Client: Which surface of the target, a Tyr recombinase domain-containing protein from Lachnospiraceae, does this nanobody cover?

The target sequence: MNDVKIIVKYRQVVKKTGKTETYNTEELESLNKYLDKMYAETEDTVFLAVKINFLLGLRVGELVALKWEDCKEQSHLHVVREEVRNQETNLYDVVEHTKTNRDRYVILVPKAVAILEKIPKQGSYIFMRNGERITARQIAYVLEKFAERQGMTTKSTHKMRKAYASNLNANGVPLDCIREMLGHSTLSITLGYIYNPLTESETYNLITKAL

The starting nanobody: QVQLVESGGGLVQPGGSLRLSCAASGSIADISLRGWYRQAPGKQRELVAHIITESWIAYADSVKGRFTISRDNAKNTVYLQMNSLKPEDTAVYYCNENGWKLTGLYITPSDYYDSWGQGTQVTVSS

Predicted complex (target, then binder):
């Protein structure tokens, strides 16, 4: 039975806002090319920070607060601090705990290491610009300019985490592992990050291989 | 495809040393994770050490401080220096290479490979 055609109708109900859809494959390819070009032209590590976050799935405040000491476990990245807005001063501070006050370790895959190897150590923070760490606003600006160039609606910085989670799920990573990487307390939160259903043929193939 | 050739195993007394070598030939990835695993009789294969670059190394807790992994990129060879050997280190040692091309954000099947050597016996006995 090498060629079985089954028509399966999926009705997918997805709770959406105007900025909640994750990246598709074409958008990811276009974004990757844009980031590579911009880094090659500017050597600005902000473009590498956006790129690596598709492999790390961090909150943007966590990403811009990464230090070289967070990589001492070598196979894992210790996620322990974040940028927050100080409502009294309107300045952005780095606090030595995450929003949920829960440390976590994220697997530091070899492709992420390849990106980190391009970054000069100019201080304690991994991503530096002009002697200072980069900011969450600078990350958001990169995504805004990419969307403008492509004629598409800007995706929020949170969508990098959703793309990470969705790609892991599509490749068979167990949901509880994805929950741990994202720092979620329950699987129901993690399921809200996972959006892209398989195509009809991919679904057929996966189910038939598993059973 | 990448072929891995291991050498340097053998019989040694407790407290002794051995150096394992793993030479790789074939297609070269843009980035690779190379490592040593071991399997004692009746046990699951376990990671001993792995290396991406000299700055990105990890060790199993049971071997930290005693074993050192290194690589020589010119010879495309990875080494495992094993000092202060214990009977518990007796196992077949396998070298491994996972390789990736850096062509996109996420992996496609054609961008990745996972290759293993045949294994070399290390025996630590008095």
């Amino acid at each position: 039975m090498n060629d079985v055609k089954i028509i399966v109708k999926y009705r997918q109900v997805v709770k959406k806002t105007g900025k909640t859809e994750t990246y598709n494959t074409e958008e990811l390819e276009s974004l990757n090319k844009y980031l590579d070009k911009m880094y090659a032209e500017t050597e600005d590590t902000v473009f590498l920070a956006v790129k690596i976050n598709f492999l790390l799935g961090l909150r943007v405040g966590e990403l811009v607060a990464l230090k070289w000491e967070d990589c001492k476990e070598q196979s894992h990245l210790h996620v322990v601090r974040e940028e927050v807005r100080n409502q009294e001063t309107n300045l952005y501070d780095v606090v030595e705990h995450t929003k949920t006050n829960r440390d976590r370790y994220v697997i530091l895959v070899p492709k992420a290491v390849a990106i980190l190897e391009k970054i000069p150590k100019q201080g304690s923070y991994i991503f530096m610009r002009n002697g200072e760490r980069i900011t969450a606003r600078q990350i958001a600006y990169v995504l805004e300019k990419f969307a403008e160039r492509q004629g598409m609606t800007t995706k929020s910085t949170h969508k990098m985490r959703k793309a990470y989670a969705s790609n892991l799920n599509a490749n068979g990573v167990p949901l509880d592992c994805i929950r741990e990487m994202l720092g979620h307390s329950t699987l129901s939160i993690t399921l809200g990050y996972i959006y892209n259903p398989l195509t009809e043929s991919e679904t057929y193939n996966l189910i038939t291989k598993a059973l | 495809q990448v072929q891995l050739v291991e050498s340097g195993g053998g019989l040694v007394q407790p407290g002794g040393s051995l150096r394992l070598s793993c030479a790789a030939s074939g297609s070269i990835a843009d980035i690779s994770l190379r490592g040593w695993y071991r399997q004692a009789p009746g046990k699951q294969r376990e990671l001993v050490a792995h290396i991406i670059t000299e700055s990105w190394i990890a060790y199993a807790d049971s071997v930290k401080g005693r074993f050192t992994i290194s690589r020589d990129n010119a010879k495309n060879t990875v080494y495992l220096q094993m000092n202060s050997l214990k009977p518990e280190d007796t196992a077949v040692y396998y070298c491994n290479e996972n390789g990736w091309k850096l062509t996109g954000l996420y992996i496609t099947p054609s961008d990745y490979y996972d290759s293993w050597g045949q294994g070399t016996q290390v025996t630590v006995s008095s």

Consultant: A mostly helical one. The nanobody's CDR1 and CDR2 loops cover the target's helix from Pro110 to Glu117, with CDR2 extending to Gln74 in a loop. CDR3 runs past the target's Lys111 toward Leu28, Phe54 and Asn167. Numbering is sequential along each chain, without an antibody scheme. All structures and shifts in binding here are computed, not measured. Each round changes the binder and is compared with the reference, the best design so far.

Client: The first round is E54T, in CDR2, where the binder's Glu54 has no steady target contact. What happens?

Consultant: It ranks far lower, and no reliable pose emerges. The contacts do not explain why, so the start remains the reference.

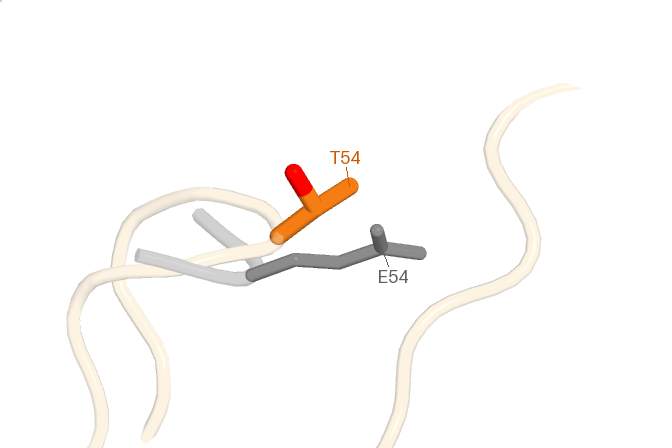
E54T on the earlier pose, with the old side chain gray and the new one orange; target residues, blue in these close-ups, are too distant to appear. Throughout, dashed lines are the polar contacts of just the one model drawn; only those that persist from model to model count as bonds in the text.

Client: What about T53V/I57T/L102D? In CDR2, Thr53 touches the target's Glu117 and the backbone of Ile57 hydrogen-bonds to Gln74. In CDR3, Leu102 lies against Lys111 and Ala114.

Consultant: Together they are predicted to stabilize the complex greatly, making this the reference. Val53 adds contacts with the target's Pro110, Val113 and Ala114, Thr57 adds a side-chain hydrogen bond to Gln74, and Asp102 forms a salt bridge with Lys111. Each plausibly suits its partners, being nonpolar, polar and acidic respectively, but none can be credited alone.

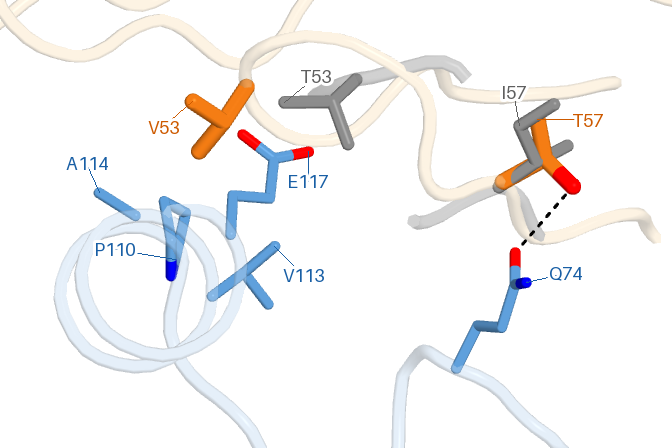
T53V/I57T on the new pose, with the target's Gln74, Pro110, Val113, Ala114 and Glu117.

Client: And W56F? This CDR2 tryptophan now touches the target's Trp68, Cys71, Gln74, Val113, Leu116 and Glu117.

Consultant: It ranks higher and is carried forward. Phe56 gives up the target's Trp68 and Cys71, keeps the rest and reaches Leu108. The smaller ring probably fits this largely hydrophobic patch more comfortably.

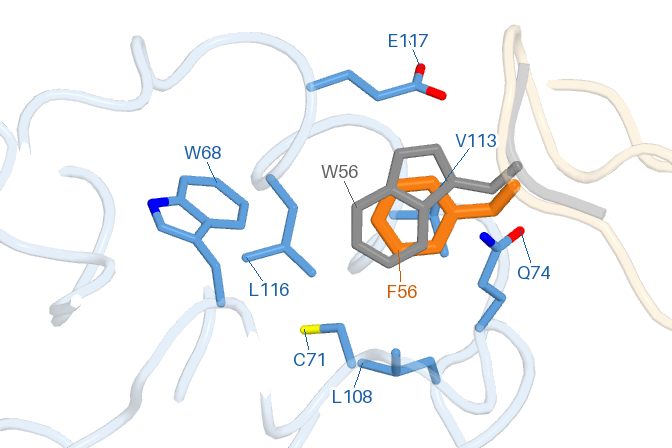
W56F among the target's Trp68, Cys71, Gln74, Leu108, Val113, Leu116 and Glu117.

Client: How does I31Q/D102I/G104T/L105I fare? Ile31, in CDR1, touches the target's Pro110 and Lys111. Asp102 has its salt bridge, Gly104 and Leu105 bond to Lys111 through their backbones, and Leu105 rests against Leu28, Asn32, Lys51 and Phe54.

Consultant: The set is predicted to destabilize the complex severely and is dropped. With no trustworthy pose, I can only suspect the lost charge pairing, the polar residue at 31 or the branching beside the CDR3 backbone.

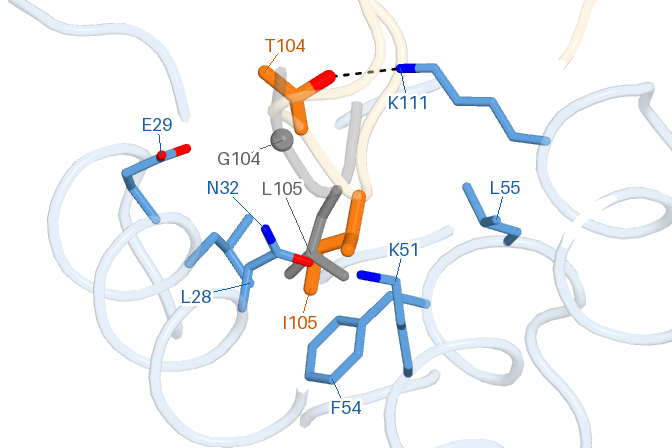
G104T/L105I near the target's Leu28, Asn32, Lys51, Phe54 and Lys111.

Client: What does W100Y do in CDR3, where the tryptophan sits against the target's Pro110?

Consultant: The ranking is essentially unchanged, so Trp100 stays. Tyrosine shifts to the target's Lys111, touching it and hydrogen-bonding to its backbone. One aromatic ring seems to serve about as well as the other.

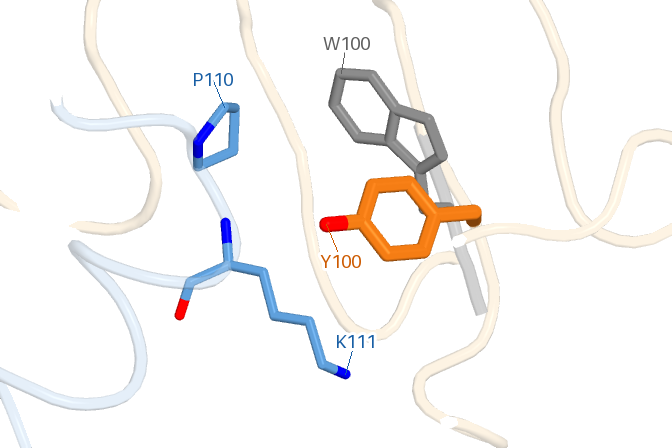
W100Y beside the target's Pro110 and Lys111.

Client: Next door is K101Q. Lys101 makes no lasting contact with the target.

Consultant: That ranks lower and is not kept. Glutamine makes none either, but the binder's Tyr106 loses its contacts with the target's Phe54 and Leu55, while Leu105 picks up the target's Leu31. Lys101 may help position CDR3 indirectly.

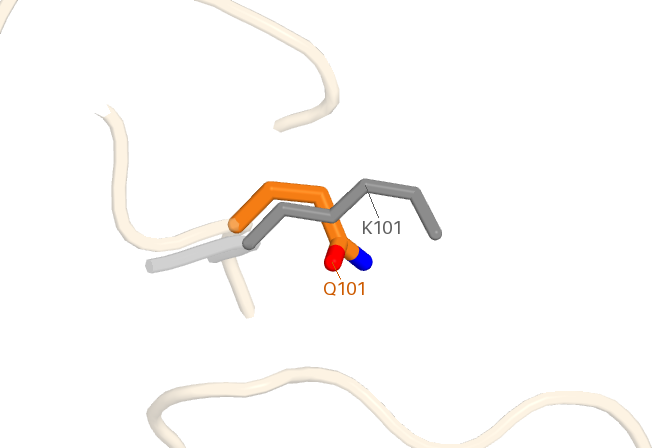
K101Q, with no target residue near enough to show.

Client: And R34M, in CDR1? Arg34 also lacks a steady partner on the target.

Consultant: Methionine is predicted to destabilize the complex sharply, leaving the pose uncertain, so Arg34 stays. Target contacts offer no explanation, though the arginine might support the binder's own loops.

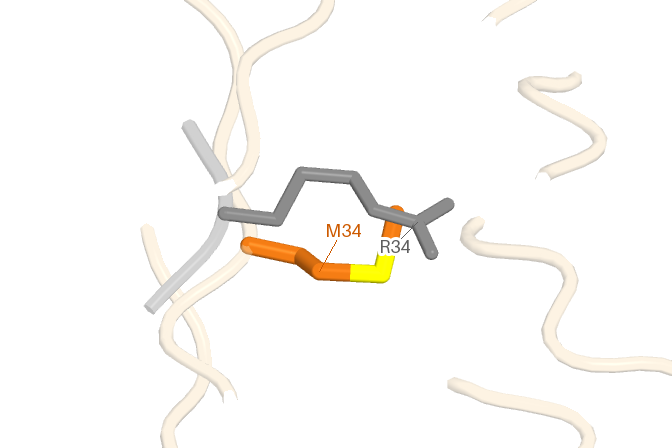
R34M, with no target residue within drawing range.

Client: What comes of I31W, replacing the isoleucine that touches the target's Pro110 and Lys111?

Consultant: It ranks far lower and is discarded. No dependable pose is found, but the bulky ring may simply lack room against the helix.

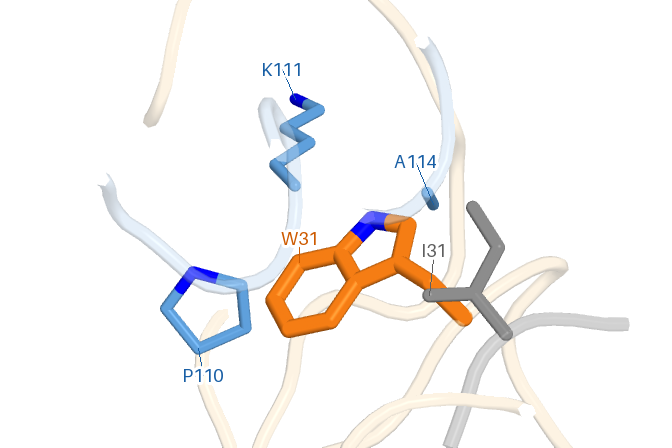
I31W near the target's Pro110, Lys111 and Ala114.

Client: Consider I31P/D102T/Y106R/I107L. Ile31 and Asp102 are as before, and Ile107 only grazes the target's Lys111. Tyr106 contacts Leu28, Phe54, Leu55 and Asn167, and hydrogen-bonds to the Phe54 backbone.

Consultant: The combination is predicted to destabilize the complex heavily, and the reference holds. Pro31 still meets the helix, but Thr102 offers the target's Lys111 only a backbone hydrogen bond. Arg106 leaves the tyrosine's site for Thr25 and a salt bridge with Glu202, and Leu107 bonds through its backbone to Asn171. These new contacts apparently cannot replace the aromatic packing and original salt bridge, though the changes are not separated.

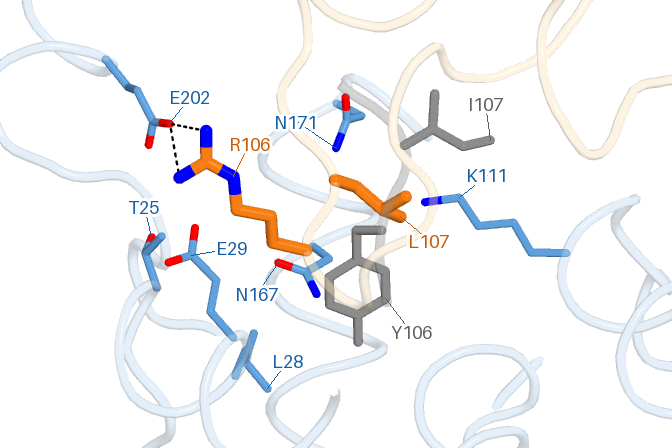
Y106R/I107L with the target's Thr25, Leu28, Lys111, Asn167, Asn171 and Glu202.

Client: What about I52H? In CDR2, Ile52 nestles against the target's Ser75, Pro110 and Val113.

Consultant: Histidine ranks far lower, without a credible pose, and is set aside. A flat, polar ring is probably a poor match for this mostly nonpolar spot.

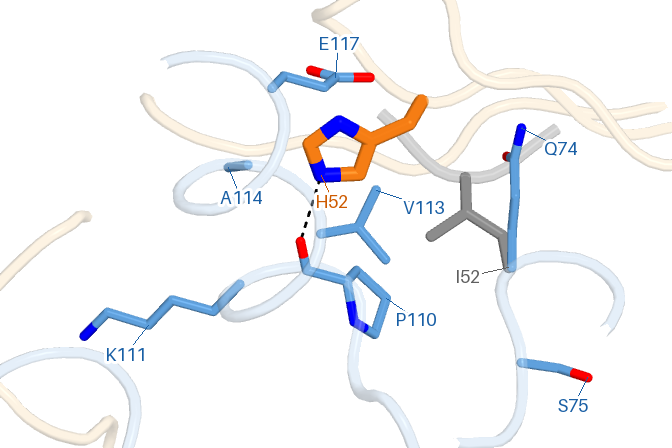
I52H near the target's Ser75, Pro110 and Val113.

Client: And I52Q, starting from those same isoleucine contacts?

Consultant: It ranks lower, so Ile52 remains. Glutamine still touches the target's Pro110 and Val113 and hydrogen-bonds to the Pro110 backbone. However, the binder's Val53 loses Pro110, Val113 and Ala114, which likely outweighs the added bonding here and in CDR3.

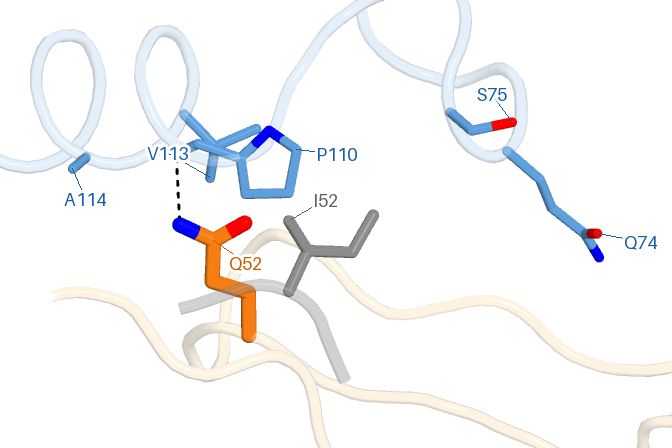
I52Q with the target's Ser75, Pro110, Val113 and Ala114.

Client: How about V53K/W100R/G104T? Val53 covers the target's Pro110, Val113, Ala114 and Glu117, Trp100 touches Pro110, and the Gly104 backbone bonds to Lys111.

Consultant: A large destabilization is predicted, with no convincing pose, and none is kept. Putting two positive charges on nonpolar surface near the target's Lys111 could be costly, but Thr104 may contribute too.

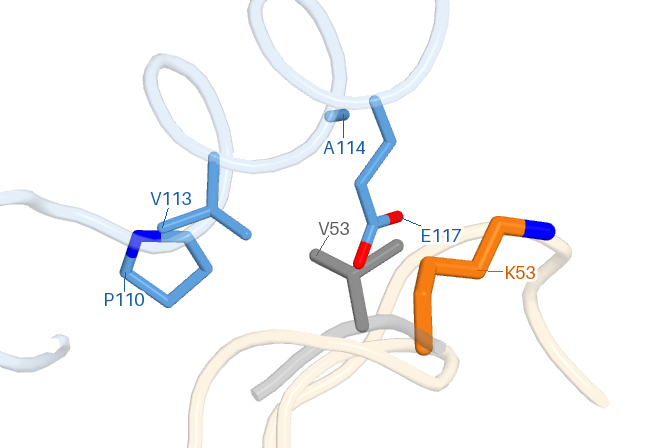
V53K on the earlier pose, with the target's Pro110, Val113, Ala114 and Glu117.

Client: Then there is E54N/T103S/G104A/I107S. The binder's Glu54 now touches the target's Glu117 and bonds to it through the backbone. Thr103 has no steady contact, Gly104 bonds to Lys111, and Ile107 just brushes it.

Consultant: This set is predicted to stabilize the complex and becomes the reference. Asn54 adds a side-chain hydrogen bond to the target's Glu117, and Ser107 makes one to Lys111. Ala104 keeps the backbone bond, Ser103 stays free, and Tyr106 gains a bond to the target's Tyr164 backbone. Removing an acid beside Glu117 may help, but that change is not isolated, and threonine also removed it yet ranked far lower in the starting design.

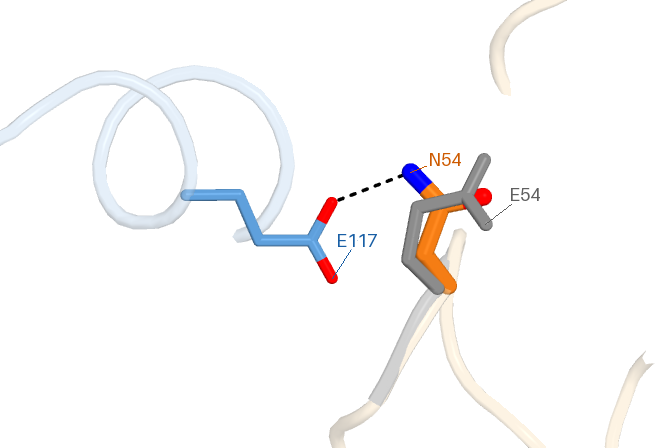
E54N beside the target's Glu117.

Client: What does I52L do? The isoleucine still contacts the target's Ser75, Pro110 and Val113.

Consultant: It ranks far lower and is dropped. Leucine keeps the target's Pro110 and Val113 but misses Ser75, while the binder's Val53 loses Pro110 and Phe56 loses Leu116. Since leucine is similarly hydrophobic, isoleucine's shape seems to matter, perhaps by seating its CDR2 neighbors.

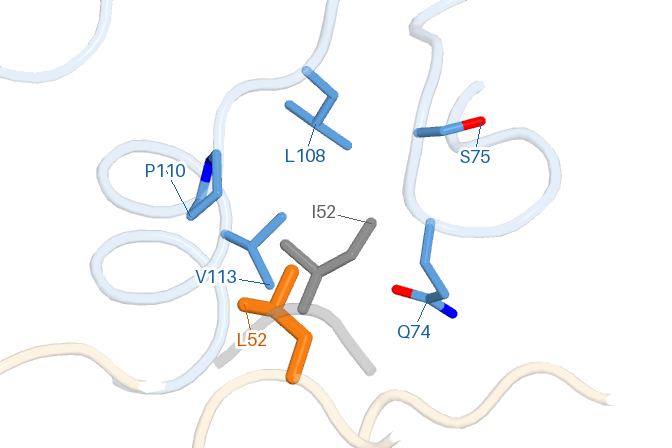
I52L with the target's Ser75, Leu108, Pro110 and Val113.

Client: And L33I/T57S/Y106W? Leu33, in CDR1, touches the target's Pro110, and Thr57 bonds to Gln74. Tyr106 contacts Leu28, Phe54, Leu55 and Asn167, with bonds to the Phe54 and Tyr164 backbones.

Consultant: The trio is predicted to destabilize the complex, leaving the reference in place. Ile33 and Ser57 preserve the old contacts. Trp106 gains the target's Ala163 but loses Leu55 and the Tyr164 bond, which makes the larger ring a suspect, though an unproven one.

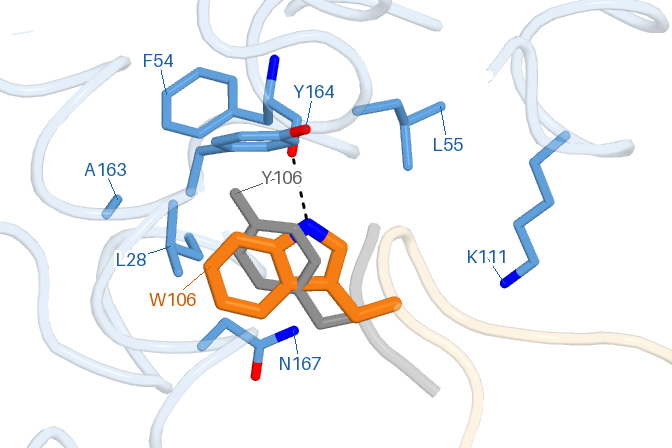
Y106W among the target's Leu28, Phe54, Leu55, Ala163, Tyr164 and Asn167.

Client: What happens with V53P, where valine spans the target's Pro110, Val113, Ala114 and Glu117?

Consultant: Proline ranks far lower, so Val53 stays. Only the Glu117 contact survives, and the binder's Thr57 loses its bonds to the target's Gln74. Proline's constrained backbone probably distorts CDR2, and a new salt bridge from the binder's Lys64 to the target's Glu73 does not compensate.

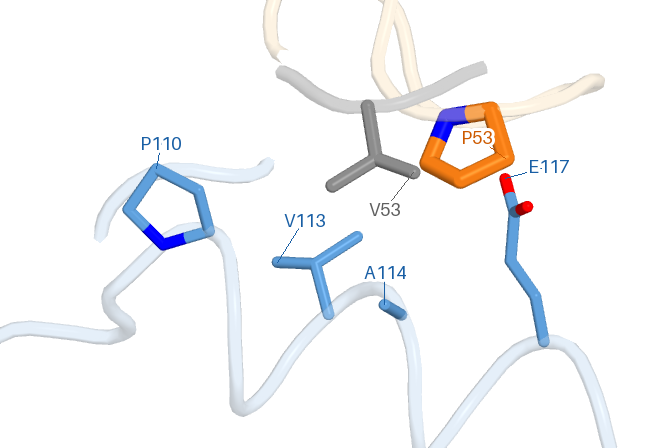
V53P facing the target's Pro110, Val113, Ala114 and Glu117.

Client: And W100E, replacing the ring that lies on the target's Pro110?

Consultant: Glutamate is predicted to destabilize the complex markedly and is not adopted. The pose is unresolved, but since tyrosine was tolerated, this position seems to need a ring more than a charge complementary to the target's Lys111.

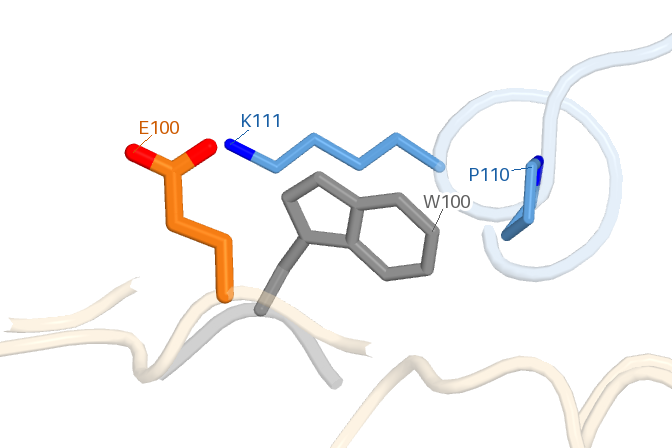
W100E on the earlier pose, beside the target's Pro110 and Lys111.

Client: What about F56R? Phe56 contacts the target's Gln74, Leu108, Val113 and Leu116.

Consultant: It ranks lower, and Phe56 is retained. Arginine touches the target's Cys71 and Val113 and bonds to the Lys72 backbone, but abandons both leucines, while the binder's Thr57 loses Gln74. A charged chain likely covers this patch less well than a ring.

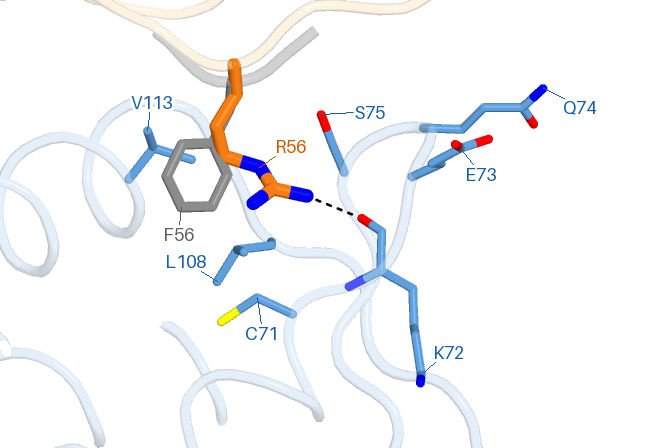
F56R with the target's Cys71, Lys72, Gln74, Leu108 and Val113.

Client: Which design comes out best overall?

Consultant: The one carrying T53V/E54N/W56F/I57T/L102D/T103S/G104A/I107S. It ranks far higher than the start, and its interface is predicted with confidence.

Its sequence: QVQLVESGGGLVQPGGSLRLSCAASGSIADISLRGWYRQAPGKQRELVAHIIVNSFTAYADSVKGRFTISRDNAKNTVYLQMNSLKPEDTAVYYCNENGWKDSALYSTPSDYYDSWGQGTQVTVSS

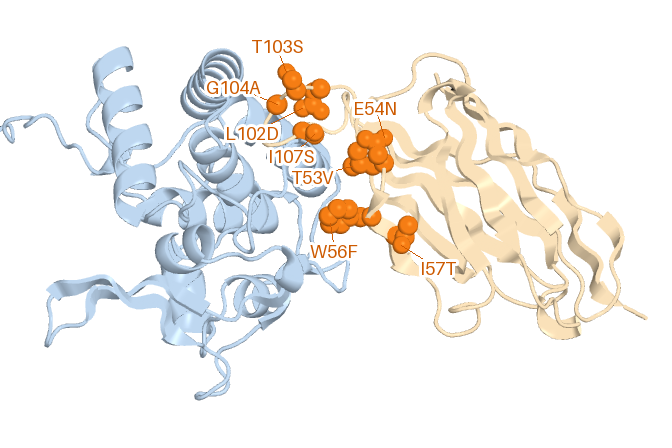
The final complex, with the target pale blue, the binder pale orange and side chains that differ from the start as orange spheres.

Client: So what does this target want from a binder?

Consultant: The predictions favor closely fitted nonpolar side chains over the target's Pro110, Val113 and Ala114, supplied by Ile31, Leu33, Ile52 and Val53. They favor an aromatic ring at binder position 100, and phenylalanine at 56 against the target's Leu108 and Leu116. The binder's Leu105 and Tyr106 cover the second patch, around the target's Leu28 and Phe54.

At the edges, they favor small polar partners: Asn54 and Ser55 for the target's Glu117, Thr57 for Gln74 and Ser107 for Lys111, which the Ala104 backbone also binds. Asp102 belongs to the favored set too, although its salt bridge is not evident in the final model. The changes among these came in groups, so their individual worth is uncertain.

The predictions disfavor tryptophan at binder position 31, every replacement tried at 52, proline at 53, threonine at 54, arginine at 56 and glutamate at 100. They also favor keeping Arg34 and Lys101, even though neither steadily touches the target.